# Substitutions in an antibody Fv modelled against a peptidase propeptide domain-containing protein

The target is a peptidase propeptide domain-containing protein from Pseudomonadota.

Target sequence: MIDNDTALEIARKRAEENGWPFGEPVWIEYRPGWLGRSGRFEIETSAGMLGSKSLFEIDAATGQILSAAYIPR

Starting Fv, numbered sequentially along each chain: VH: QVQLLESGGKLVKPGGSLRLSCAASGFTFSKHNMIWIRQAPGKGLEWISYIWGLSGTAIYADSLMGRFTISRDNAKNSLYLQMNSLRTEDTAVYYCARVDKFYDGNKTLFIGFQHWGQGTLVTVSS VL: DIVMTQSPLSLPVTPGEPASISCRSSQSLVFRSGINMLEWYLQKPGQSPQLLIYLASKRASGVPDRFSGSGSGTDFTLKISRVEAEDAGVYYCMQRLQFPFTFGGGTKVEIK

Modelled complex:
């Protein structure tokens, strides 16, 4: 299982590739898996003002990005 | 025991350059974001720059106008601040600090500067 | 930039008496779900700043329980229930919601 720092770096690199904001504050939460599924990290960052944010879900076992989104204000 | 030790502060003339160092120990340096903060004599605190742990991505205060460059060498557990085109208003004590993490159950938020160096004095004067 | 305004600028206090320091931000410091990105630091004479309070109300490791932080949104308060001689120094609030990180101008607490 990857650690929080690895998950954050994976998310940061994807945000850079997409031109999305990534910077403090940064929230990361581990969500345990169920019924044969591995857990995942949910990452939220609001480097932009007024509610824009980047969101990520990352597989905790493999580091695969399960979802990635940018939400403008 | 987290320790941060700045060095390199000295008297320089306006227009000169200076490189500050921050030696880190007692933690996995590459896993922590780092900052520089300065304090002019008799004045308050001013954030200067921020550098991401693994990638080395950097963000700067706009007031520096591109004159300063933050960098890190994770193999040497060292943080650097290259200061160019120095001005008298750059006279300050310069601190490095570690970005600390808040843990609440299975949640983590990057917060706080709980670990600071002792500071190094840069004086810019004719 | 988020402007942080502290009051008072200077606060003389008799040992054993309470102290209260105000910090106001030019915009809300809420990140998510009631999380306020506001910190309090103490700089004792001749020392580096030390973190007292993070997330507006949580005490940093080793900080005595006579220190408490409160407030949300744009208005924040640091309280010292009974000031001791070792509490003398300059107190700064700081926002970490967005770059550039900005500090209040400081409140100098002096022991009478």
């Amino acid at each position: 299982m990857i650690d929080n720092d690895t998950a954050l770096e994976i998310a940061r690199k994807r945000a850079e590739e997409n031109g999305w904001p990534f910077g403090e504050p940064v929230w990361i939460e581990y969500r345990p898996g169920w019924l044969g599924r591995s857990g995942r990290f949910e990452i939220e960052t609001s480097a932009g003002m007024l509610g824009s944010k980047s969101l990520f879900e990352i597989d905790a076992a493999t580091g695969q990005i399960l979802s990635a989104a940018y939400i403008p204000r | 025991q987290v320790q941060l030790l700045e060095s390199g502060g000295k008297l320089v003339k306006p227009g000169g350059s200076l490189r500050l160092s921050c030696a880190a120990s007692g933690f996995t340096f590459s896993k922590h974001n780092m900052i520089w903060i300065r304090q002019a004599p008799g004045k308050g605190l001013e954030w200067i720059s921020y550098i991401w742990g693994l990638s080395g991505t950097a963000i700067y205060a706009d007031s520096l106008m591109g004159r300063f460059t933050i960098s890190r060498d994770n193999a040497k557990n060292s943080l650097y601040l290259q200061m160019n085109s120095l001005r008298t208003e750059d006279t300050a004590v310069y601190y490095c600090a570690r970005v600390d993490k808040f843990y609440d159950g299975n949640k983590t938020l990057f917060i706080g500067f709980q670990h600071w160096g002792q500071g190094t004095l840069v004086t810019v004067s004719s | 930039d988020i402007v942080m305004t502290q009051s008072p600028l200077s606060l003389p206090v008799t040992p054993g008496e309470p102290a209260s320091i105000s910090c106001r931000s030019s915009q809300s410091l809420v990140f998510r779900s009631g999380i306020n990105m506001l910190e309090w630091y103490l700089q004792k004479p001749g020392q580096s700043p030390q973190l007292l309070i993070y997330l507006a109300s949580k005490r940093a490791s080793g900080v005595p329980d006579r220190f408490s932080g409160s407030g949300s949104g744009t208005d924040f308060t640091l309280k010292i229930s009974r000031v001791e001689a070792e509490d003398a120094g300059v107190y700064y609030c700081m926002q970490r919601l967005q770059f550039p990180f900005t500090f209040g101008g400081g409140t100098k607490v002096e022991i009478k």

Every structure is modelled, and every effect comes from a computed assessment of the predicted interface rather than from measurement.

## Round 1

Heavy-chain Tyr50Leu and Lys101Tyr together greatly reduce predicted binding. In the parent (the best design so far), Tyr50 in CDR-H2 lies against target Glu24 and hydrogen-bonds to it, while Lys101 in CDR-H3 forms a salt bridge with target Asp5. The variant cannot be placed reliably on the target, plausibly because both acidic residues lose a polar partner.

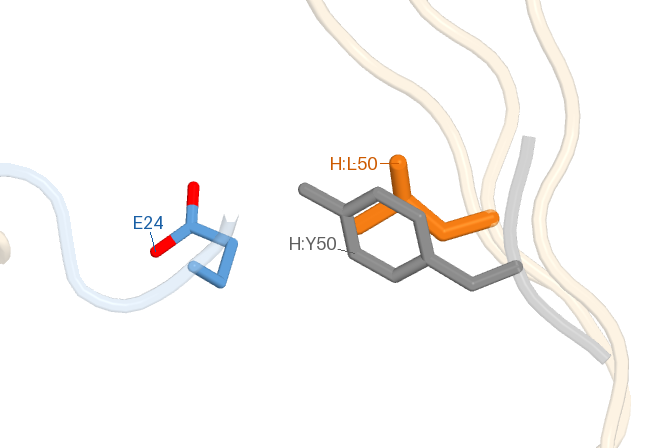
Heavy-chain Tyr50Leu beside target Glu24, with the old side chain gray, the new one orange and the target blue. Each close-up shows one of several predicted models, with close polar atoms joined by dashes; the text counts only contacts that most of the models share.

## Round 2

Light-chain Arg96Tyr is predicted to weaken binding. This CDR-L3 arginine forms a salt bridge with target Glu24, which a neutral tyrosine cannot reproduce. The new binding mode is uncertain, but the result suggests that positive charge matters here.

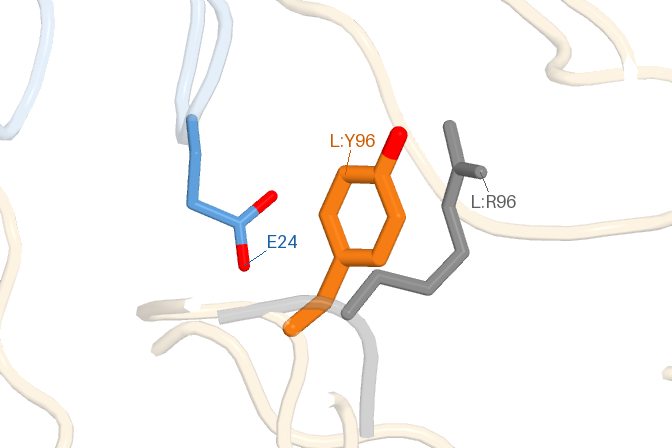
Light-chain Arg96Tyr beside target Glu24.

## Round 3

Heavy-chain Trp52Phe leaves predicted binding essentially unchanged, and the parent is retained. The CDR-H2 tryptophan hydrogen-bonds to target Glu9 and rests against target Arg12 and Phe22. Phenylalanine instead contacts target Phe22 and Gly23, so the indole hydrogen bond appears dispensable.

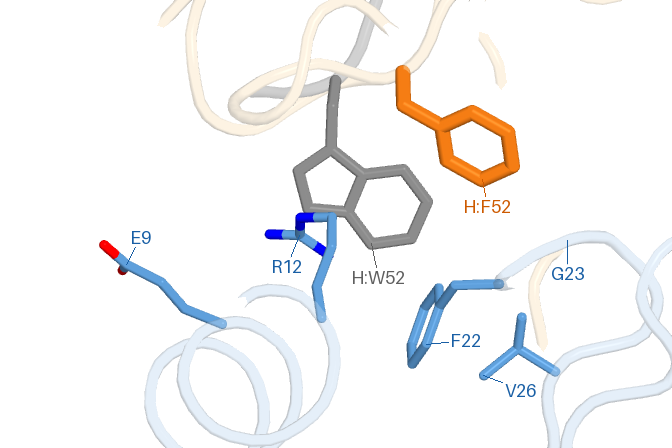
Heavy-chain Trp52Phe among target Glu9, Arg12, Phe22 and Gly23.

## Round 4

The predicted effect of heavy-chain Tyr50Trp is negative. Tryptophan remains aromatic, but it is bulkier and lacks the hydroxyl available to bond with target Glu24. No dependable complex emerges to show which difference matters.

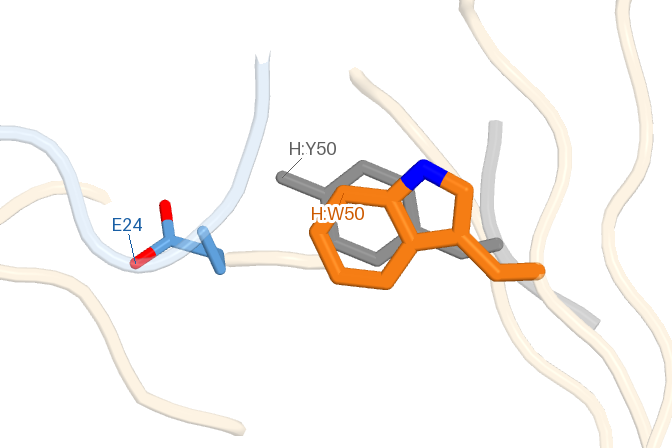
Heavy-chain Tyr50Trp beside target Glu24.

## Round 5

With heavy-chain Lys101Tyr and light-chain Phe101Tyr, predicted binding is reduced. The former removes the charge paired with target Asp5, and the latter adds a hydroxyl to a CDR-L3 ring lying against target Glu24. The variant's placement is uncertain, and neither substitution can be blamed alone.

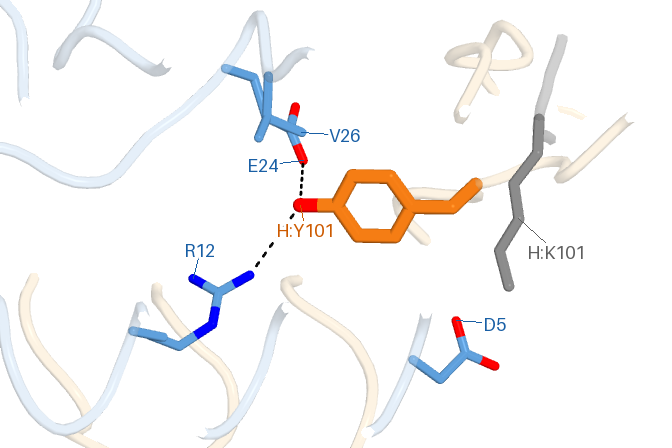
Heavy-chain Lys101Tyr with target Asp5, Arg12, Glu24 and Val26.

## Round 6

Heavy-chain Tyr50Phe, Thr57Val and Lys101Arg, with light-chain Arg32Glu, are predicted to weaken binding sharply. The two CDR-H2 substitutions remove hydroxyls from residues that hydrogen-bond to target Glu24 and Arg12, whereas Lys101Arg preserves the charge near target Asp5. In CDR-L1, Arg32Glu turns the salt-bridge partner of target Glu44 into a like charge. Repulsion may contribute, although no reliable structure confirms it.

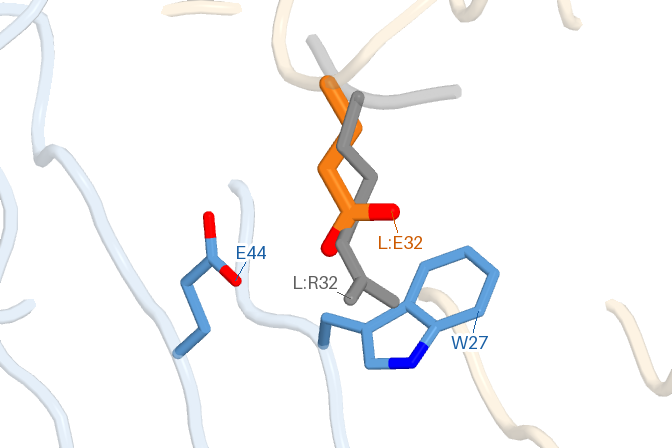
Light-chain Arg32Glu beside target Trp27 and Glu44.

## Round 7

Combining heavy-chain Trp52Glu and Ser55Phe with light-chain Phe31Ala and Phe99Ser has a strongly negative predicted effect. In the parent, light-chain Phe31 in CDR-L1 covers target Pro25, Val26, Trp27 and Ser46, heavy-chain Trp52 and Ser55 engage target Arg12, and light-chain Phe99 only grazes target Glu24. The variant has no well-defined binding mode, perhaps because so much of the original aromatic surface is lost.

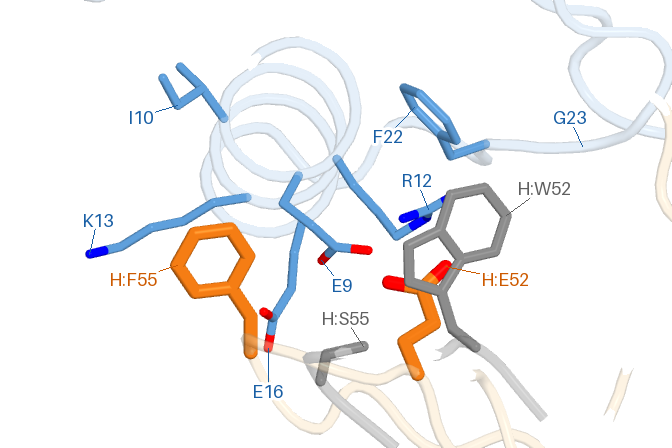
Heavy-chain Ser55Phe and Trp52Glu near target Glu9, Arg12 and Phe22.

## Round 8

Light-chain Phe99Tyr improves predicted binding, and the variant becomes the parent. Where the CDR-L3 phenylalanine scarcely reaches target Glu24, tyrosine hydrogen-bonds to that residue's backbone. The added hydroxyl probably turns a marginal contact into a specific one while preserving the ring.

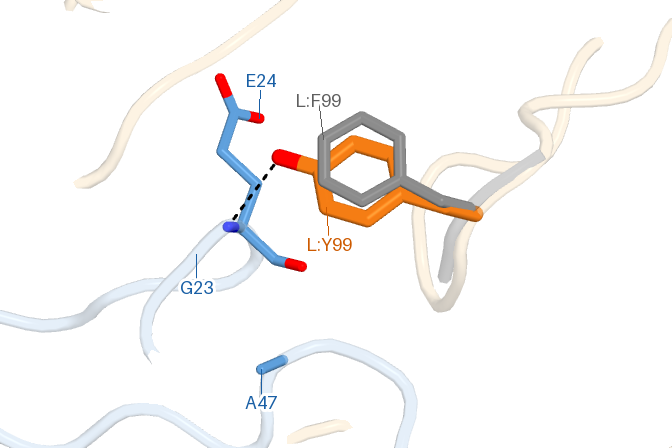
Light-chain Phe99Tyr with target Gly23, Glu24 and Ala47.

## Round 9

Heavy-chain Lys107Arg and Thr108Met are predicted to strengthen binding greatly, and both CDR-H3 substitutions are carried forward. Arginine keeps the contacts with target Trp27 and Glu29 and adds a salt bridge to the latter. Methionine gives up a hydrogen bond to target Asn4 but retains the packing and main-chain pairing with target Ile28, a strand residue. Its longer nonpolar side chain may suit that surface better, although this round does not separate the two contributions.

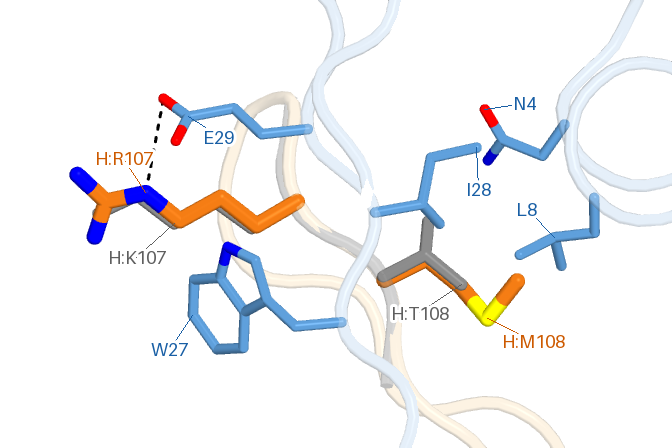
Heavy-chain Thr108Met and Lys107Arg with target Asn4, Leu8, Trp27, Ile28 and Glu29.

## Round 10

For heavy-chain Ser55Gly, Thr57Ala and Leu109Ile with light-chain Ile35Leu, the predicted effect is positive, and all four enter the parent. Heavy-chain Gly55 and Ala57 give up hydrogen bonds to target Glu9 and Arg12, respectively, though the alanine still rests against Arg12. In CDR-H3, Ile109 loses contact with target Trp27 and only brushes target Val26. Light-chain Leu35 in CDR-L1 stays against target Trp27, while light-chain Met37 loses target Pro25. These contacts do not explain the gain.

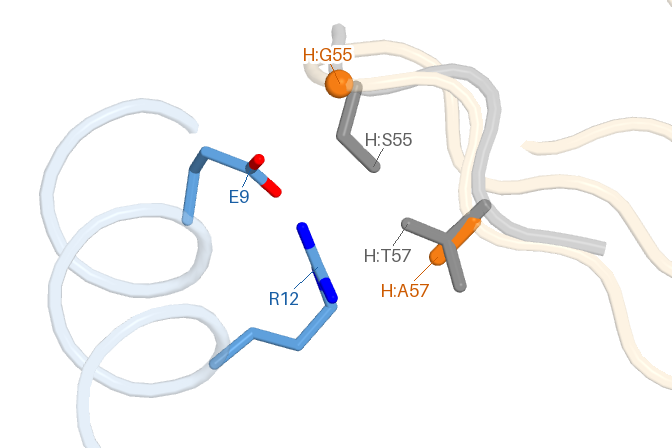
Heavy-chain Ser55Gly and Thr57Ala beside target Glu9 and Arg12.

## Round 11

Heavy-chain Tyr50Arg reduces predicted binding. Although arginine could in principle pair with target Glu24, it only skims that residue and target Gly23, and the tyrosine's hydrogen bond and packing are lost. Fit appears to matter more here than complementary charge.

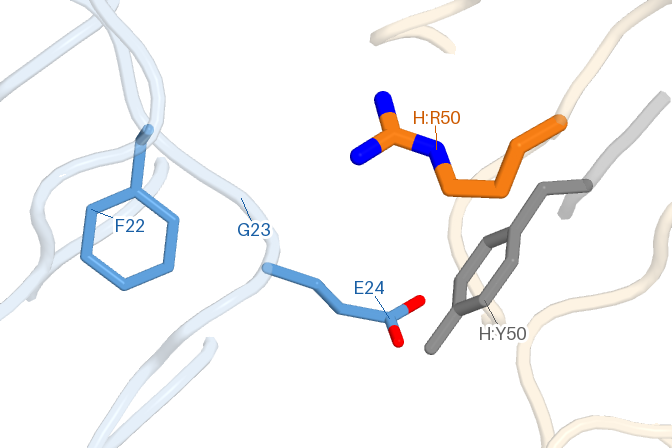
Heavy-chain Tyr50Arg with target Phe22, Gly23 and Glu24.

## Round 12

Heavy-chain Tyr50Asp and Trp52Arg, with light-chain Phe31Leu and Arg32Leu, have a large negative predicted effect. They remove aromatic rings that lie along target Phe22 to Trp27, eliminate the salt bridge to target Glu44, and put an acid at the position facing target Glu24. Any of these could contribute, and the complex is too uncertain to assign new contacts.

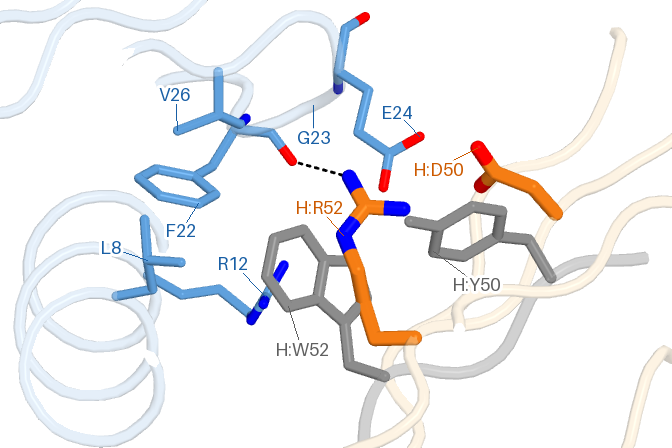
Heavy-chain Trp52Arg and Tyr50Asp near target Arg12, Phe22, Gly23 and Glu24.

## Round 13

With heavy-chain Trp52Tyr, Gly55Ser, Ala57Thr and Met108Thr, predicted binding is greatly reduced. Tyr52 trades packing against target Phe22 for a hydrogen bond to its backbone. The other three restore starting residues, with Ser55 and Thr57 bonding to target Arg12 and Thr108 to target Asn4. The added bonds do not account for the decline, which may reflect the partial reversal of rounds 9 and 10.

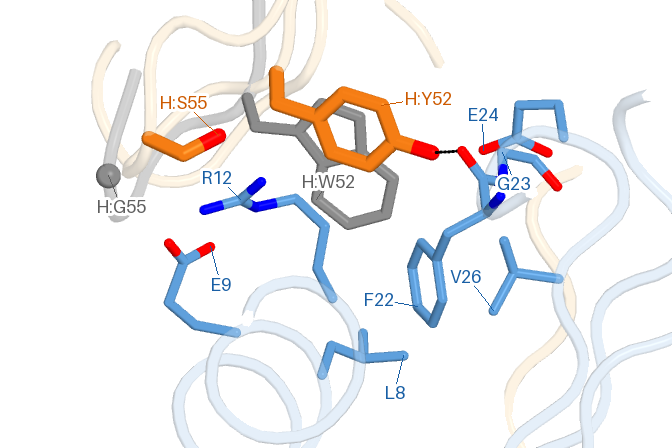
Heavy-chain Trp52Tyr and Gly55Ser near target Glu9, Arg12, Phe22 and Gly23.

## Round 14

Heavy-chain Met108Lys is predicted to weaken binding greatly. Lysine keeps the main-chain bond and packing with target Ile28, touches target Asn4 and gains a salt bridge to target Asp5. Because this substitution stands alone, it points to a preference for a nonpolar side chain: stripping water from a charged group may cost more than the salt bridge returns.

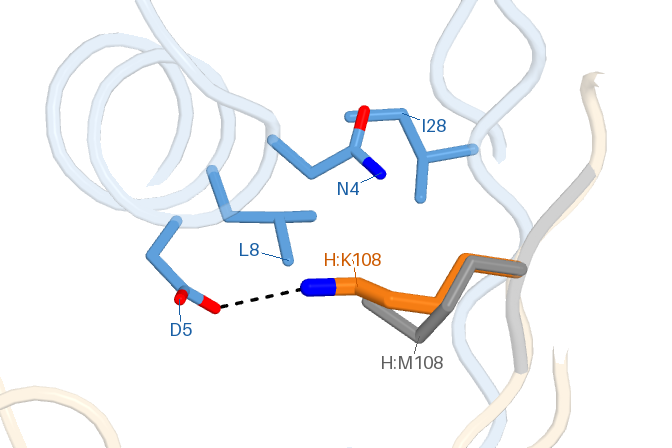
Heavy-chain Met108Lys among target Asn4, Asp5, Leu8 and Ile28.

## Round 15

Heavy-chain Lys101Tyr, Phe102Leu, Arg107Gly and Phe110Leu, all in CDR-H3, sharply reduce predicted binding. Tyr101 loses the salt bridge to target Asp5, Gly107 hardly reaches target Trp27 and Glu29, and Leu110 keeps target Glu24 and Val26 but loses Leu8. Position 102 has no consistent contact in either form. Heavy-chain Asn106 also loses some interactions with target Tyr30, suggesting a broader loosening of the loop.

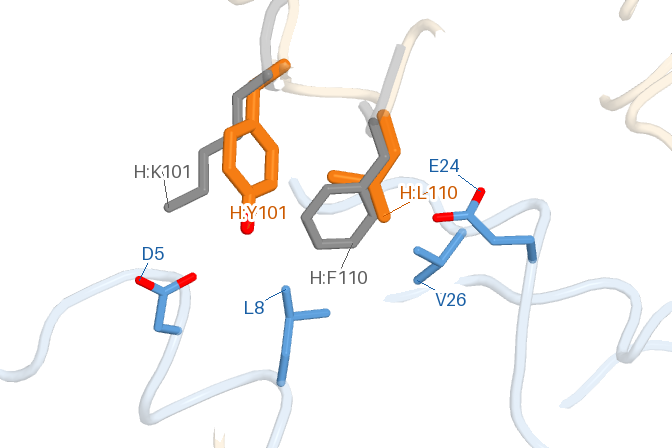
Heavy-chain Phe110Leu and Lys101Tyr with target Asp5, Leu8, Glu24 and Val26.

## Round 16

The predicted effect of heavy-chain Arg107Lys with light-chain Arg96Ser, Leu97Met and Tyr99Thr is strongly negative. Heavy-chain Lys107 keeps target Glu29 but loses Trp27. In CDR-L3, Ser96 forfeits the salt bridge to target Glu24, Thr99 bonds to the backbone of target Ala47 instead of Glu24, and position 97 remains peripheral. Heavy-chain Phe110 also loses target Leu8 and Val26, so the disruption seems to extend beyond the substituted sites.

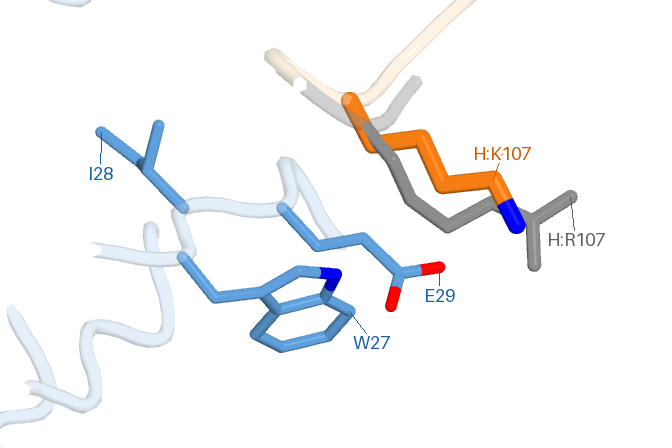
Heavy-chain Arg107Lys beside target Trp27, Ile28 and Glu29.

## Round 17

Heavy-chain Met108Thr and light-chain Tyr99Phe, both returns to starting residues, greatly reduce predicted binding. Threonine regains its hydrogen bond to target Asn4 and still contacts target Ile28, while phenylalanine touches target Glu24 without bonding to its backbone. Their shares are unresolved, but the result agrees with the preferences suggested by rounds 8 and 14.

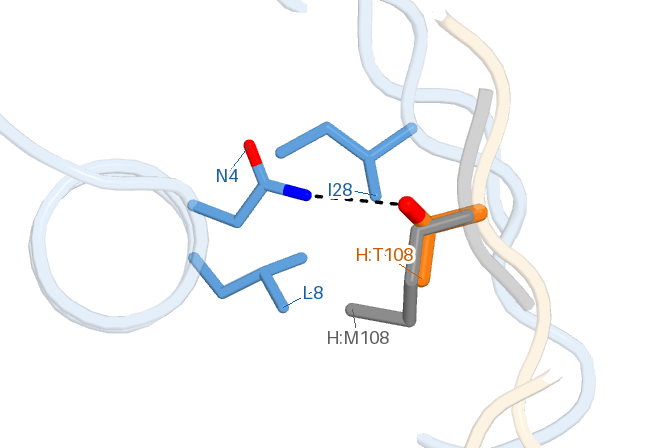
Heavy-chain Met108Thr with target Asn4, Leu8 and Ile28.

## The best design and what the predictions favor

The round 10 design is the best overall, with predicted binding greatly improved over the start. It carries heavy-chain Ser55Gly, Thr57Ala, Lys107Arg, Thr108Met and Leu109Ile, and light-chain Ile35Leu and Phe99Tyr, and its interface is modelled with confidence.

Final sequence: VH: QVQLLESGGKLVKPGGSLRLSCAASGFTFSKHNMIWIRQAPGKGLEWISYIWGLGGAAIYADSLMGRFTISRDNAKNSLYLQMNSLRTEDTAVYYCARVDKFYDGNRMIFIGFQHWGQGTLVTVSS VL: DIVMTQSPLSLPVTPGEPASISCRSSQSLVFRSGLNMLEWYLQKPGQSPQLLIYLASKRASGVPDRFSGSGSGTDFTLKISRVEAEDAGVYYCMQRLQYPFTFGGGTKVEIK

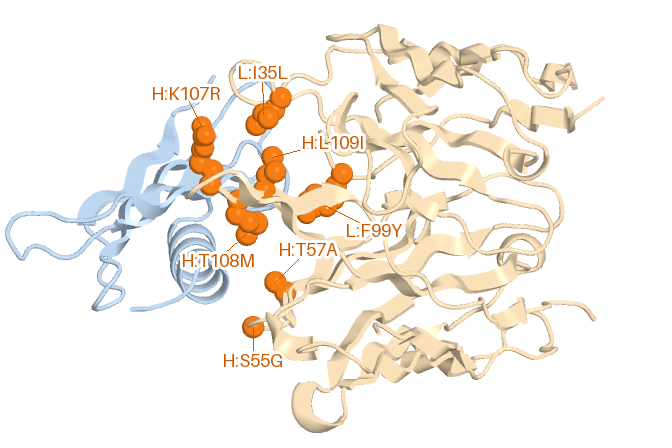
The final complex, with the target pale blue, the Fv pale orange and side chains that differ from the start as orange spheres.

The predictions favor surrounding target Glu24 with tyrosines at heavy-chain 50 and light-chain 99 and an arginine at light-chain 96, each supported by a single substitution. Along the target strand, heavy-chain Asn106 and Met108 pair with the backbone of target Tyr30 and Ile28, and a long nonpolar side chain is preferred at 108. Heavy-chain 52 accepts either tryptophan or phenylalanine against target Phe22.

Combined substitutions give less direct support for aromatic rings at light-chain 31 and heavy-chain 110 over target Val26, and for small residues at heavy-chain 55 and 57. The same holds for positive charges at heavy-chain 101, heavy-chain 107 and light-chain 32, facing target Asp5, Glu29 and Glu44, respectively.

The predictions disfavor designs that place acids opposite the target's acids, strip away aromatic packing, or replace heavy-chain Met108 with a polar or charged residue, even when it adds a hydrogen bond or salt bridge.